The target was a GatB/YqeY domain-containing protein from Aestuariimicrobium.

Target sequence: MTIRDQIQSALTEAMKAQDTVAVGALRSALSAIGNAEALPVSIVPSAGAIESAVAFGSGESDRLLLDDDQQREVVEKEVAEREAAITHYDELGRSDASEKLRAEVATLRDLLAGRPHEA

Starting binder: SKRALVRWFIRGFVEDVPDRVAWRLLDFRSRARRSGASAASTRRFLRSLEQDIRQAIRTGIETLRDFLS

The two are predicted to dock like this:
């Protein structure tokens, strides 16, 4: 089970609970993985645009798919970016914004630890 | 109800994307103040931001579709 699968499962539970912060964090992390899968790894950008149907349509499993380690690296970057943003918001005196980001970090860190944290 | 949940999800999504844009802009501005920004680095940031927003919309739509199916 990859961290993407864990994010998907946690996102479903967060939606049922109407946990706004968790949904935002989990949806954002899932989006980041999708974004990383769209980045040019071995696809020539211009040739990839022309050949996108061939490159993307010929083998979904062998295109920019991230393994679990790569997915975790993306989530780690999401945490790091939020921690940098927390620092900025604290310097600006925006404790409401930094508090929200701290809750998002907690959600993502629980996921990285492999602990389903229910509360 | 399912309709109330959908409304809640969409509202959160609509607020979430601008918040994410805001902190990325703050981070970019902070780095630009310390190190300067070139036309190339600004263009790279803006393209990255566009990709992030596009993917966020796709993920939001897919999440809602999957949840409702």
């Amino acid at each position: 089970m990859t961290i993407r699968d864990q994010i998907q499962s946690a996102l479903t539970e967060a939606m049922k609970a109407q946990d706004t912060v968790a949904v935002g964090a989990l949806r954002s992390a899932l989006s980041a993985i999708g974004n990383a899968e769209a980045l040019p790894v071995s696809i020539v950008p211009s040739a990839g645009a022309i050949e996108s149907a061939v490159a993307f349509g010929s083998g979904e499993s062998d295109r920019l798919l991230l393994d679990d380690d790569q997915q975790r690296e993306v989530v780690e970057k999401e945490v790091a970016e939020r921690e940098a943003a927390i620092t900025h918001y604290d310097e600006l005196g925006r404790s409401d914004a930094s508090e929200k980001l701290r809750a998002e970090v907690a959600t993502l860190r629980d996921l990285l630890a492999g602990r389903p944290h229910e509360a | 109800s399912k309709r109330a949940l959908v409304r809640w999800f969409i509202r959160g999504f609509v607020e979430d994307v601008p918040d994410r844009v805001a902190w990325r802009l703050l981070d970019f501005r902070s780095r630009a103040r310390r190190s300067g920004a070139s036309a190339a680095s600004t263009r790279r940031f803006l393209r990255s931001l566009e990709q992030d927003i596009r993917q966020a919309i796709r993920t939001g739509i897919e999440t809602l579709r999957d949840f409702l199916s």

All structures and binding outcomes here were computed, and none was measured.

## Step 1: L5->K/R24->H/L26->I

With L5->K/R24->H/L26->I present, the binder's predicted hold loosened sharply against the starting design, the first template. In the binder's first helix, L5 had rested on target Q18, R24 had formed salt bridges with target E78 and E81, and L26 had lain against target Y89 and L92. The mutant could not be placed reliably, and no single mutation could be blamed.

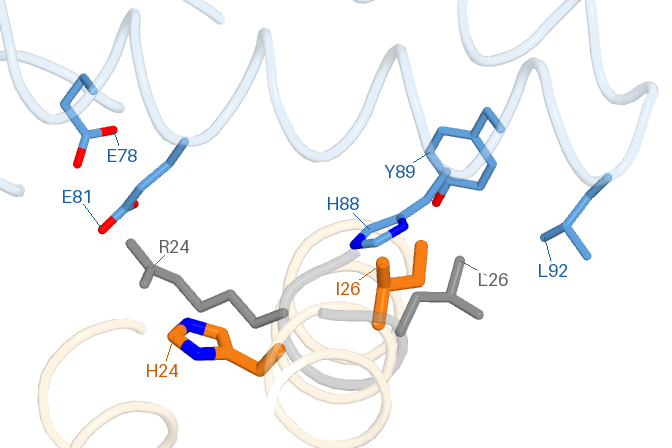
L26->I and R24->H overlaid on the template's pose near target E78, E81, Y89 and L92, with old side chains gray, new ones orange and target residues blue. Here and below, any dashes link polar atoms that lie close in one sampled model; the text counts only contacts that most of the models share.

## Step 2: W8->R

Introducing W8->R greatly lowered predicted binding. The tryptophan had covered target M15, Q18, D19, T20 and V23 and hydrogen-bonded to T20. Arginine managed only a hydrogen bond to Q18 and contact with T20, suggesting that a thin, charged chain could not replace the broad ring.

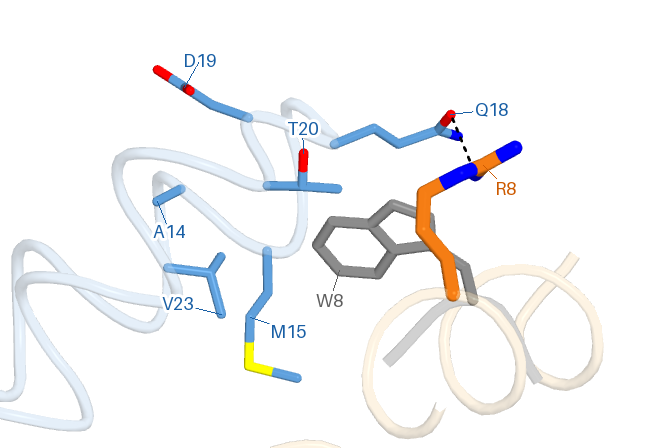
W8->R beside target M15, Q18, D19, T20 and V23.

## Step 3: R24->E

The R24->E mutant was predicted to bind far less avidly than the template. It had no dependable pose, but putting a negative charge opposite target E78 and E81 probably turned attraction into repulsion.

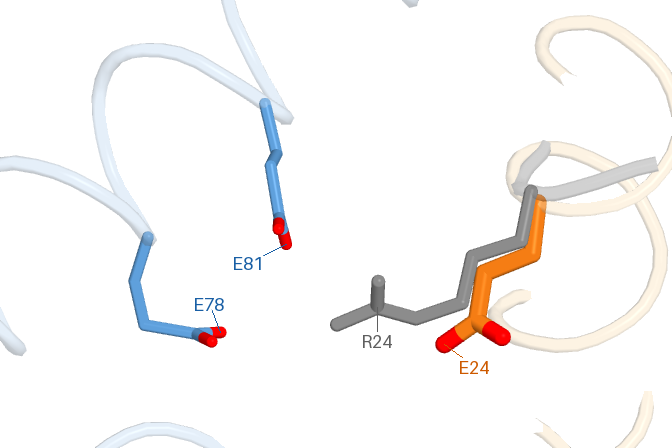
R24->E with target E78 and E81.

## Step 4: A56->Q

A56->Q versus the template: far better predicted binding. In the binder's second helix, alanine had offered just a backbone hydrogen bond to target S31. Glutamine kept it, nestled against target S28 and S31, and added hydrogen bonds to R27, S31 and the S28 backbone. Its longer, polar side chain apparently suited this polar patch. Although binder R24 lost its bridge to target E81, this design became the template.

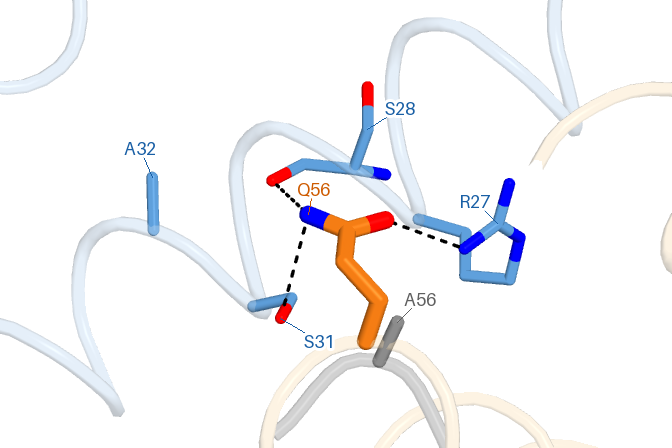
A56->Q among target R27, S28, S31 and A32.

## Step 5: R24->Q

With R24->Q in place, the modelled hold loosened. By now binder R24 made no lasting contact with the target, and neither did glutamine, so direct contacts did not explain the drop. Longer-range attraction to the target's acidic residues may have mattered.

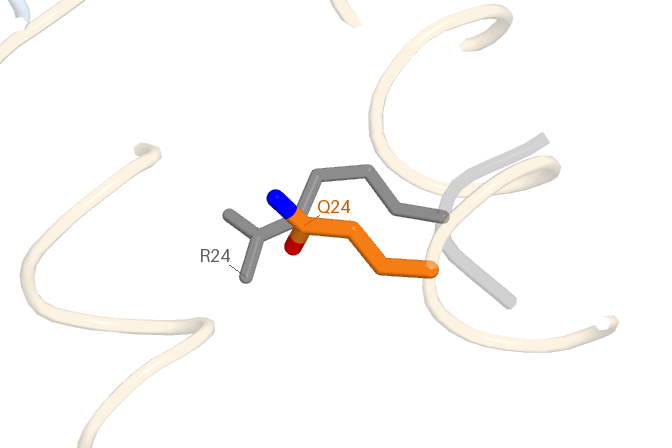
R24->Q, with no target residue near enough to draw.

## Step 6: D52->N

Introducing D52->N lowered predicted binding. Both side chains only grazed target S31 and N35. Elsewhere, binder W8 and Q56 lost hydrogen bonds to target T20 and the S28 backbone, and binder R20 lost a salt bridge to target E78, so removing the charge may have acted indirectly.

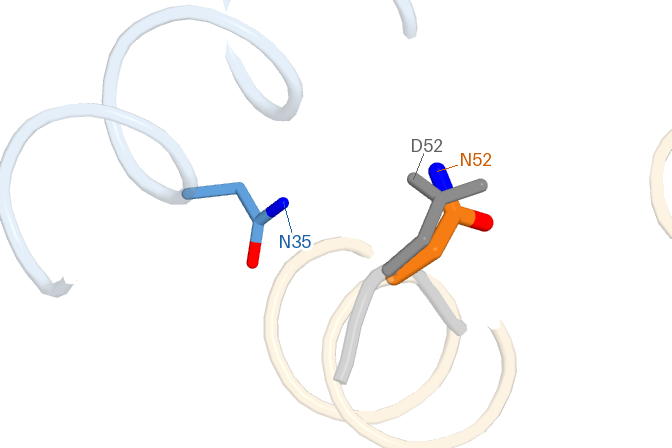
D52->N near target N35.

## Step 7: G60->Q

The G60->Q mutant was expected to bind much less avidly than the template. Like glycine, glutamine hardly reached target R27. Meanwhile binder W8 lost its contact with target M15 and its bond to T20, and binder Q56 let go of the target's S28 backbone. Extra bulk perhaps disturbed how the helices sat.

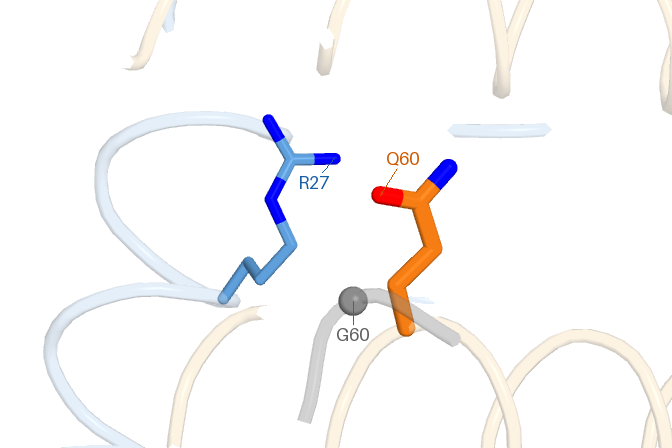
G60->Q near target R27.

## Step 8: F9->M/F13->V/D19->G

Set against the template, F9->M/F13->V/D19->G came out worse in the prediction. Binder F9 had touched target M15, V23 and R27, whereas methionine reached only M15. Binder V13 still met target R27, but glycine at 19 gave up the salt bridge to target K100. Lost packing and lost charge pairing could both have contributed.

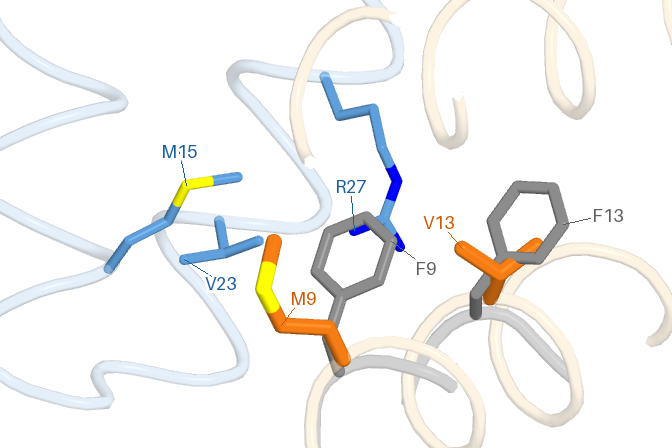
F9->M and F13->V with target M15, V23 and R27.

## Step 9: W23->N

Once W23->N was present, the computed hold weakened drastically. The tryptophan had spread across target E81, R82, A85 and Y89, and the mutant had no trustworthy placement. Small, polar asparagine presumably could not cover that surface.

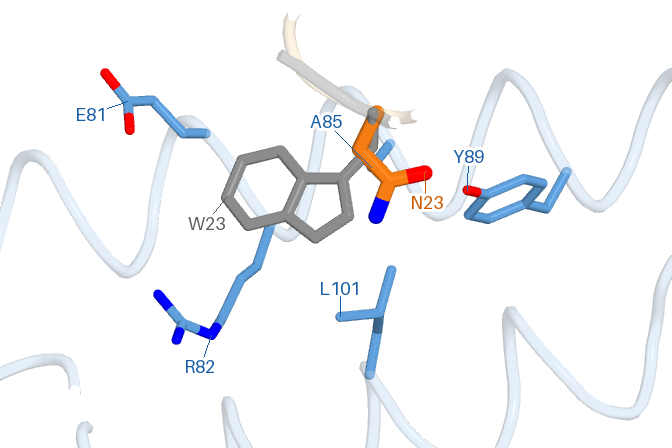
W23->N overlaid on the template's pose beside target E81, R82, A85, Y89 and L101.

## Step 10: F13->Y

Introducing F13->Y cut predicted binding steeply. Both rings leaned on target R27, so the contacts left the loss unexplained. One possibility is that the added hydroxyl was poorly accommodated at a site favoring nonpolar groups.

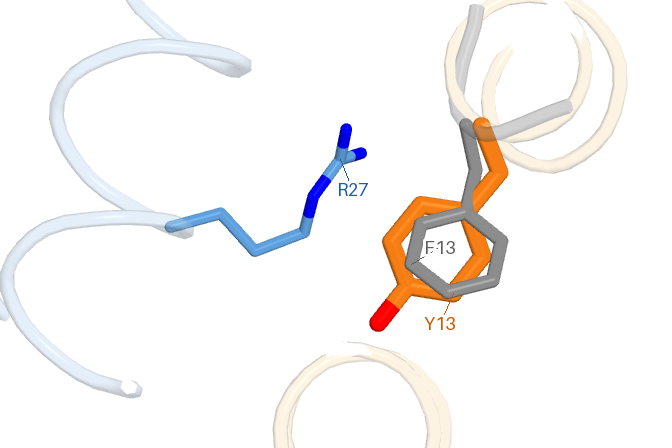
F13->Y against target R27.

## Step 11: R20->H

The R20->H mutant was predicted to bind less avidly than the template. Arginine had paired with target E78, despite lying near the target's positive R82. The shorter, mostly neutral histidine only brushed target S28 and R82, and binder W8 and Q56 also lost hydrogen bonds. The salt bridge seemed worth the nearby repulsion.

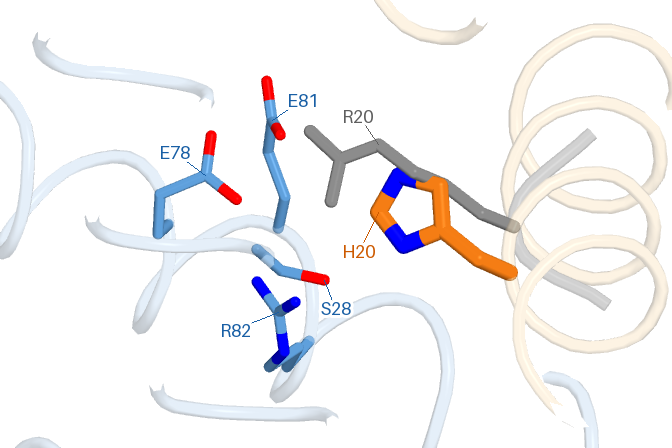
R20->H with target S28, E78, E81 and R82.

## Step 12: L5->F/F9->Y/W23->Q

L5->F/F9->Y/W23->Q versus the template: far worse predicted binding. Binder L5 had met target Q18, and binder F9 target M15, V23 and R27, but the mutant's pose was too uncertain to read. Step 9 made the loss of binder W23 a likely suspect, though this step did not isolate it.

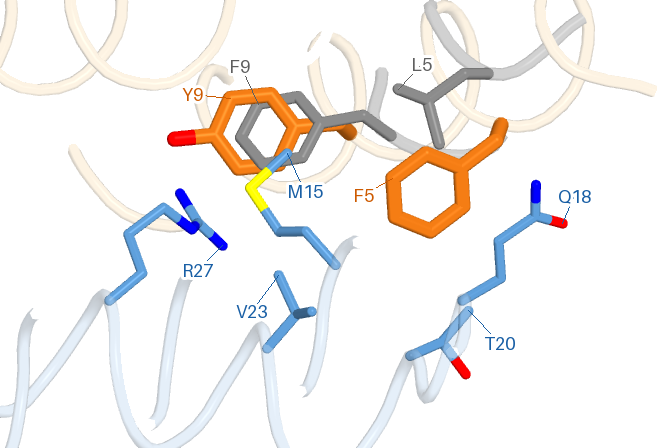
F9->Y and L5->F with target M15, Q18, T20, V23 and R27.

## Step 13: Q56->M

With Q56->M present, the predicted hold loosened greatly. Of glutamine's contacts with target R27, S28 and S31, only the backbone bond to S31 survived. Methionine is similar in size but lacks the amide, suggesting that hydrogen bonding, more than bulk, drove the gain in step 4.

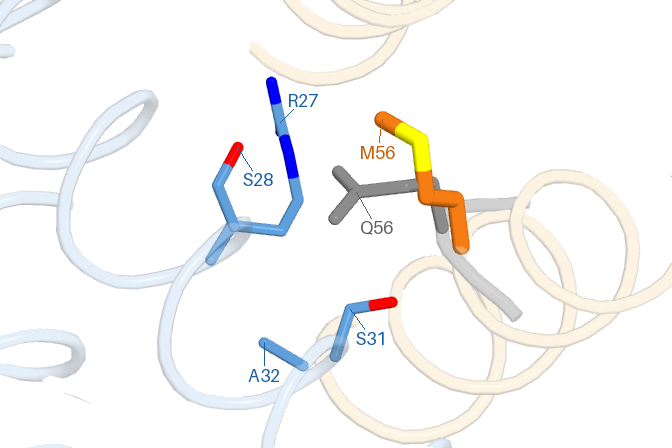
Q56->M among target R27, S28, S31 and A32.

## Step 14: F13->L

Introducing F13->L raised predicted binding, and the mutant became the template. Leucine lay against target R27, as phenylalanine, tyrosine and valine all had, so the contacts did not distinguish them. A medium-sized nonpolar side chain may simply have fitted the arginine's hydrocarbon stem best.

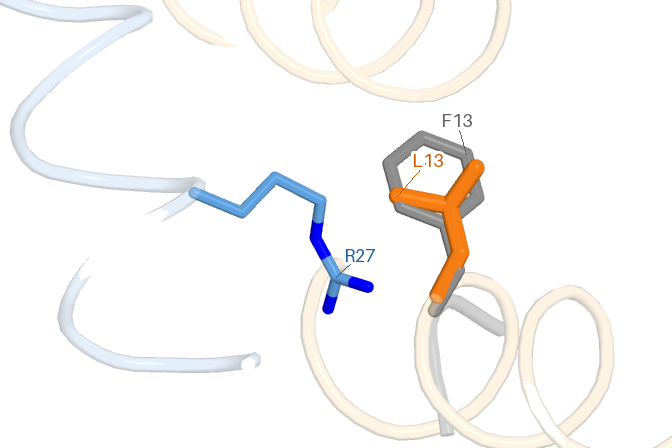
F13->L against target R27.

## Step 15: D16->Q/Q56->V/L64->H

The D16->Q/Q56->V/L64->H mutant was expected to bind far less avidly than the new template. Binder position 16 traded salt bridges with target R27 and K100 for hydrogen bonds to S28 and the G24 backbone. Binder V56 kept only the backbone bond to target S31. Binder H64 settled against target M15, while binder T63 lost that contact. The polar losses probably outweighed the gains, though their shares could not be separated.

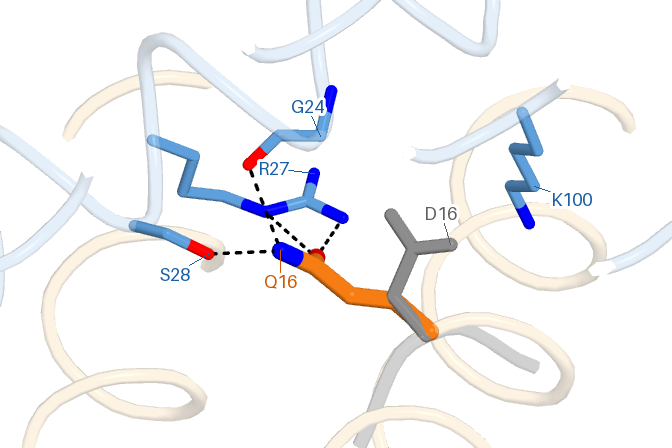
D16->Q with target G24, R27, S28 and K100.

## Step 16: L5->V

Compared with the template, L5->V was predicted to be about equivalent. Leucine had only skimmed target M15 and Q18. Valine sat against M15, but binder W8 lost its bond to target T20, and binder F67 left target T12 and K16. These shifts may have cancelled out, and the template kept L5.

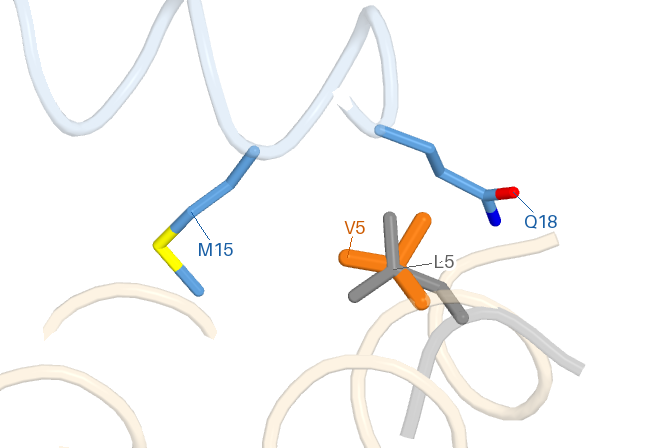
L5->V near target M15 and Q18.

## Step 17: F9->Y/A22->E/D27->L

With F9->Y/A22->E/D27->L present, the predicted hold tightened, and all three mutations entered the template. Binder Y9 preserved the contacts with target M15, V23 and R27. Where alanine had scarcely met target Y89, binder E22 packed against it, hydrogen-bonded to it and formed a salt bridge with target R94. Binder D27 had made little contact, whereas L27 covered target E81, A84 and A85, a plausible match for leucine given the two alanines. Binder S30 also gained a hydrogen bond to target H88. The new contacts pointed to positions 22 and 27, but none of the mutations was tested alone.

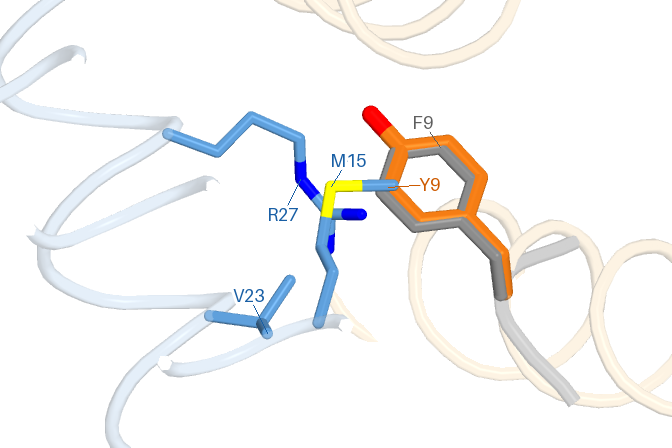
F9->Y with target M15, V23 and R27.

## Step 18: D19->E

Introducing D19->E left predicted binding about the same. Either acid formed a salt bridge with target K100, suggesting that charge mattered more than length here. The template kept D19.

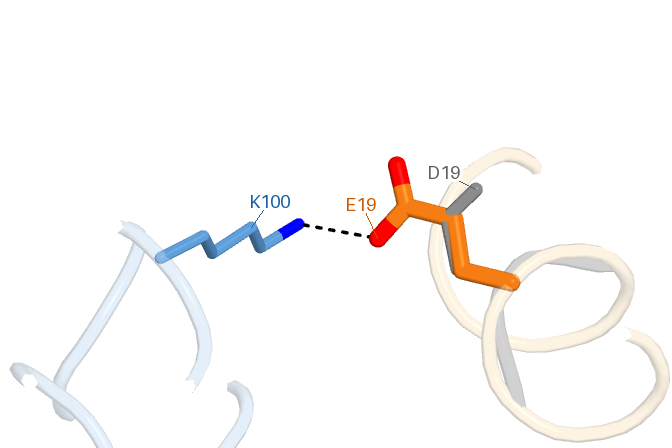
D19->E beside target K100.

## The final design

The best design came from step 17. It carried F9->Y/F13->L/A22->E/D27->L/A56->Q and was predicted to bind far better than the start, with a confidently modelled interface.

Final binder: SKRALVRWYIRGLVEDVPDRVEWRLLLFRSRARRSGASAASTRRFLRSLEQDIRQQIRTGIETLRDFLS

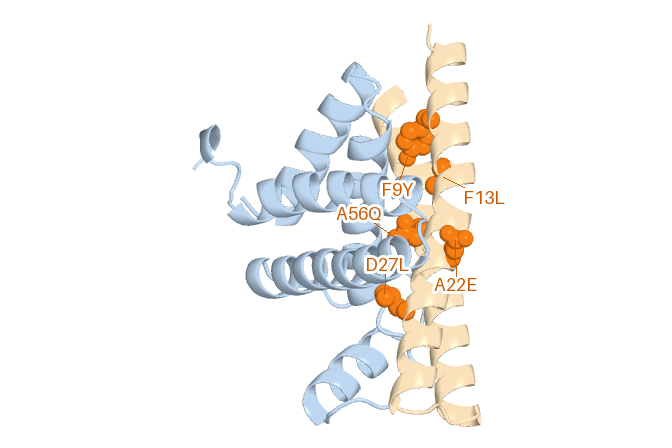
The whole final complex, with the target pale blue, the binder pale orange and side chains that differ from the start as orange spheres.

## What this target wants

On the binder's first helix, the predictions favored large aromatics: W8 over target M15, Q18, T20 and V23, and W23 over the patch around target A85 and Y89. Position 9 accepted phenylalanine or tyrosine, while position 13 did best with leucine against target R27. Binder L26 and L27 extended the nonpolar surface.

Around that packing, the favored design matched charges. Acids at binder positions 16, 19 and 22 faced the target's basic R27, K100 and R94, and binder R20 paired with target E78. On the second helix, the clearest preference was for Q56, hydrogen-bonding to target S28 and S31. Binder Q55 and T59 flanked it, and T63 and F67 reached target M15.

The predictions argued against replacing either tryptophan with a polar residue, making position 56 nonpolar, putting tyrosine at 13 or glutamine at 60, and removing the charges of binder R20, R24 or D52, even though the last two made little direct contact in the later designs.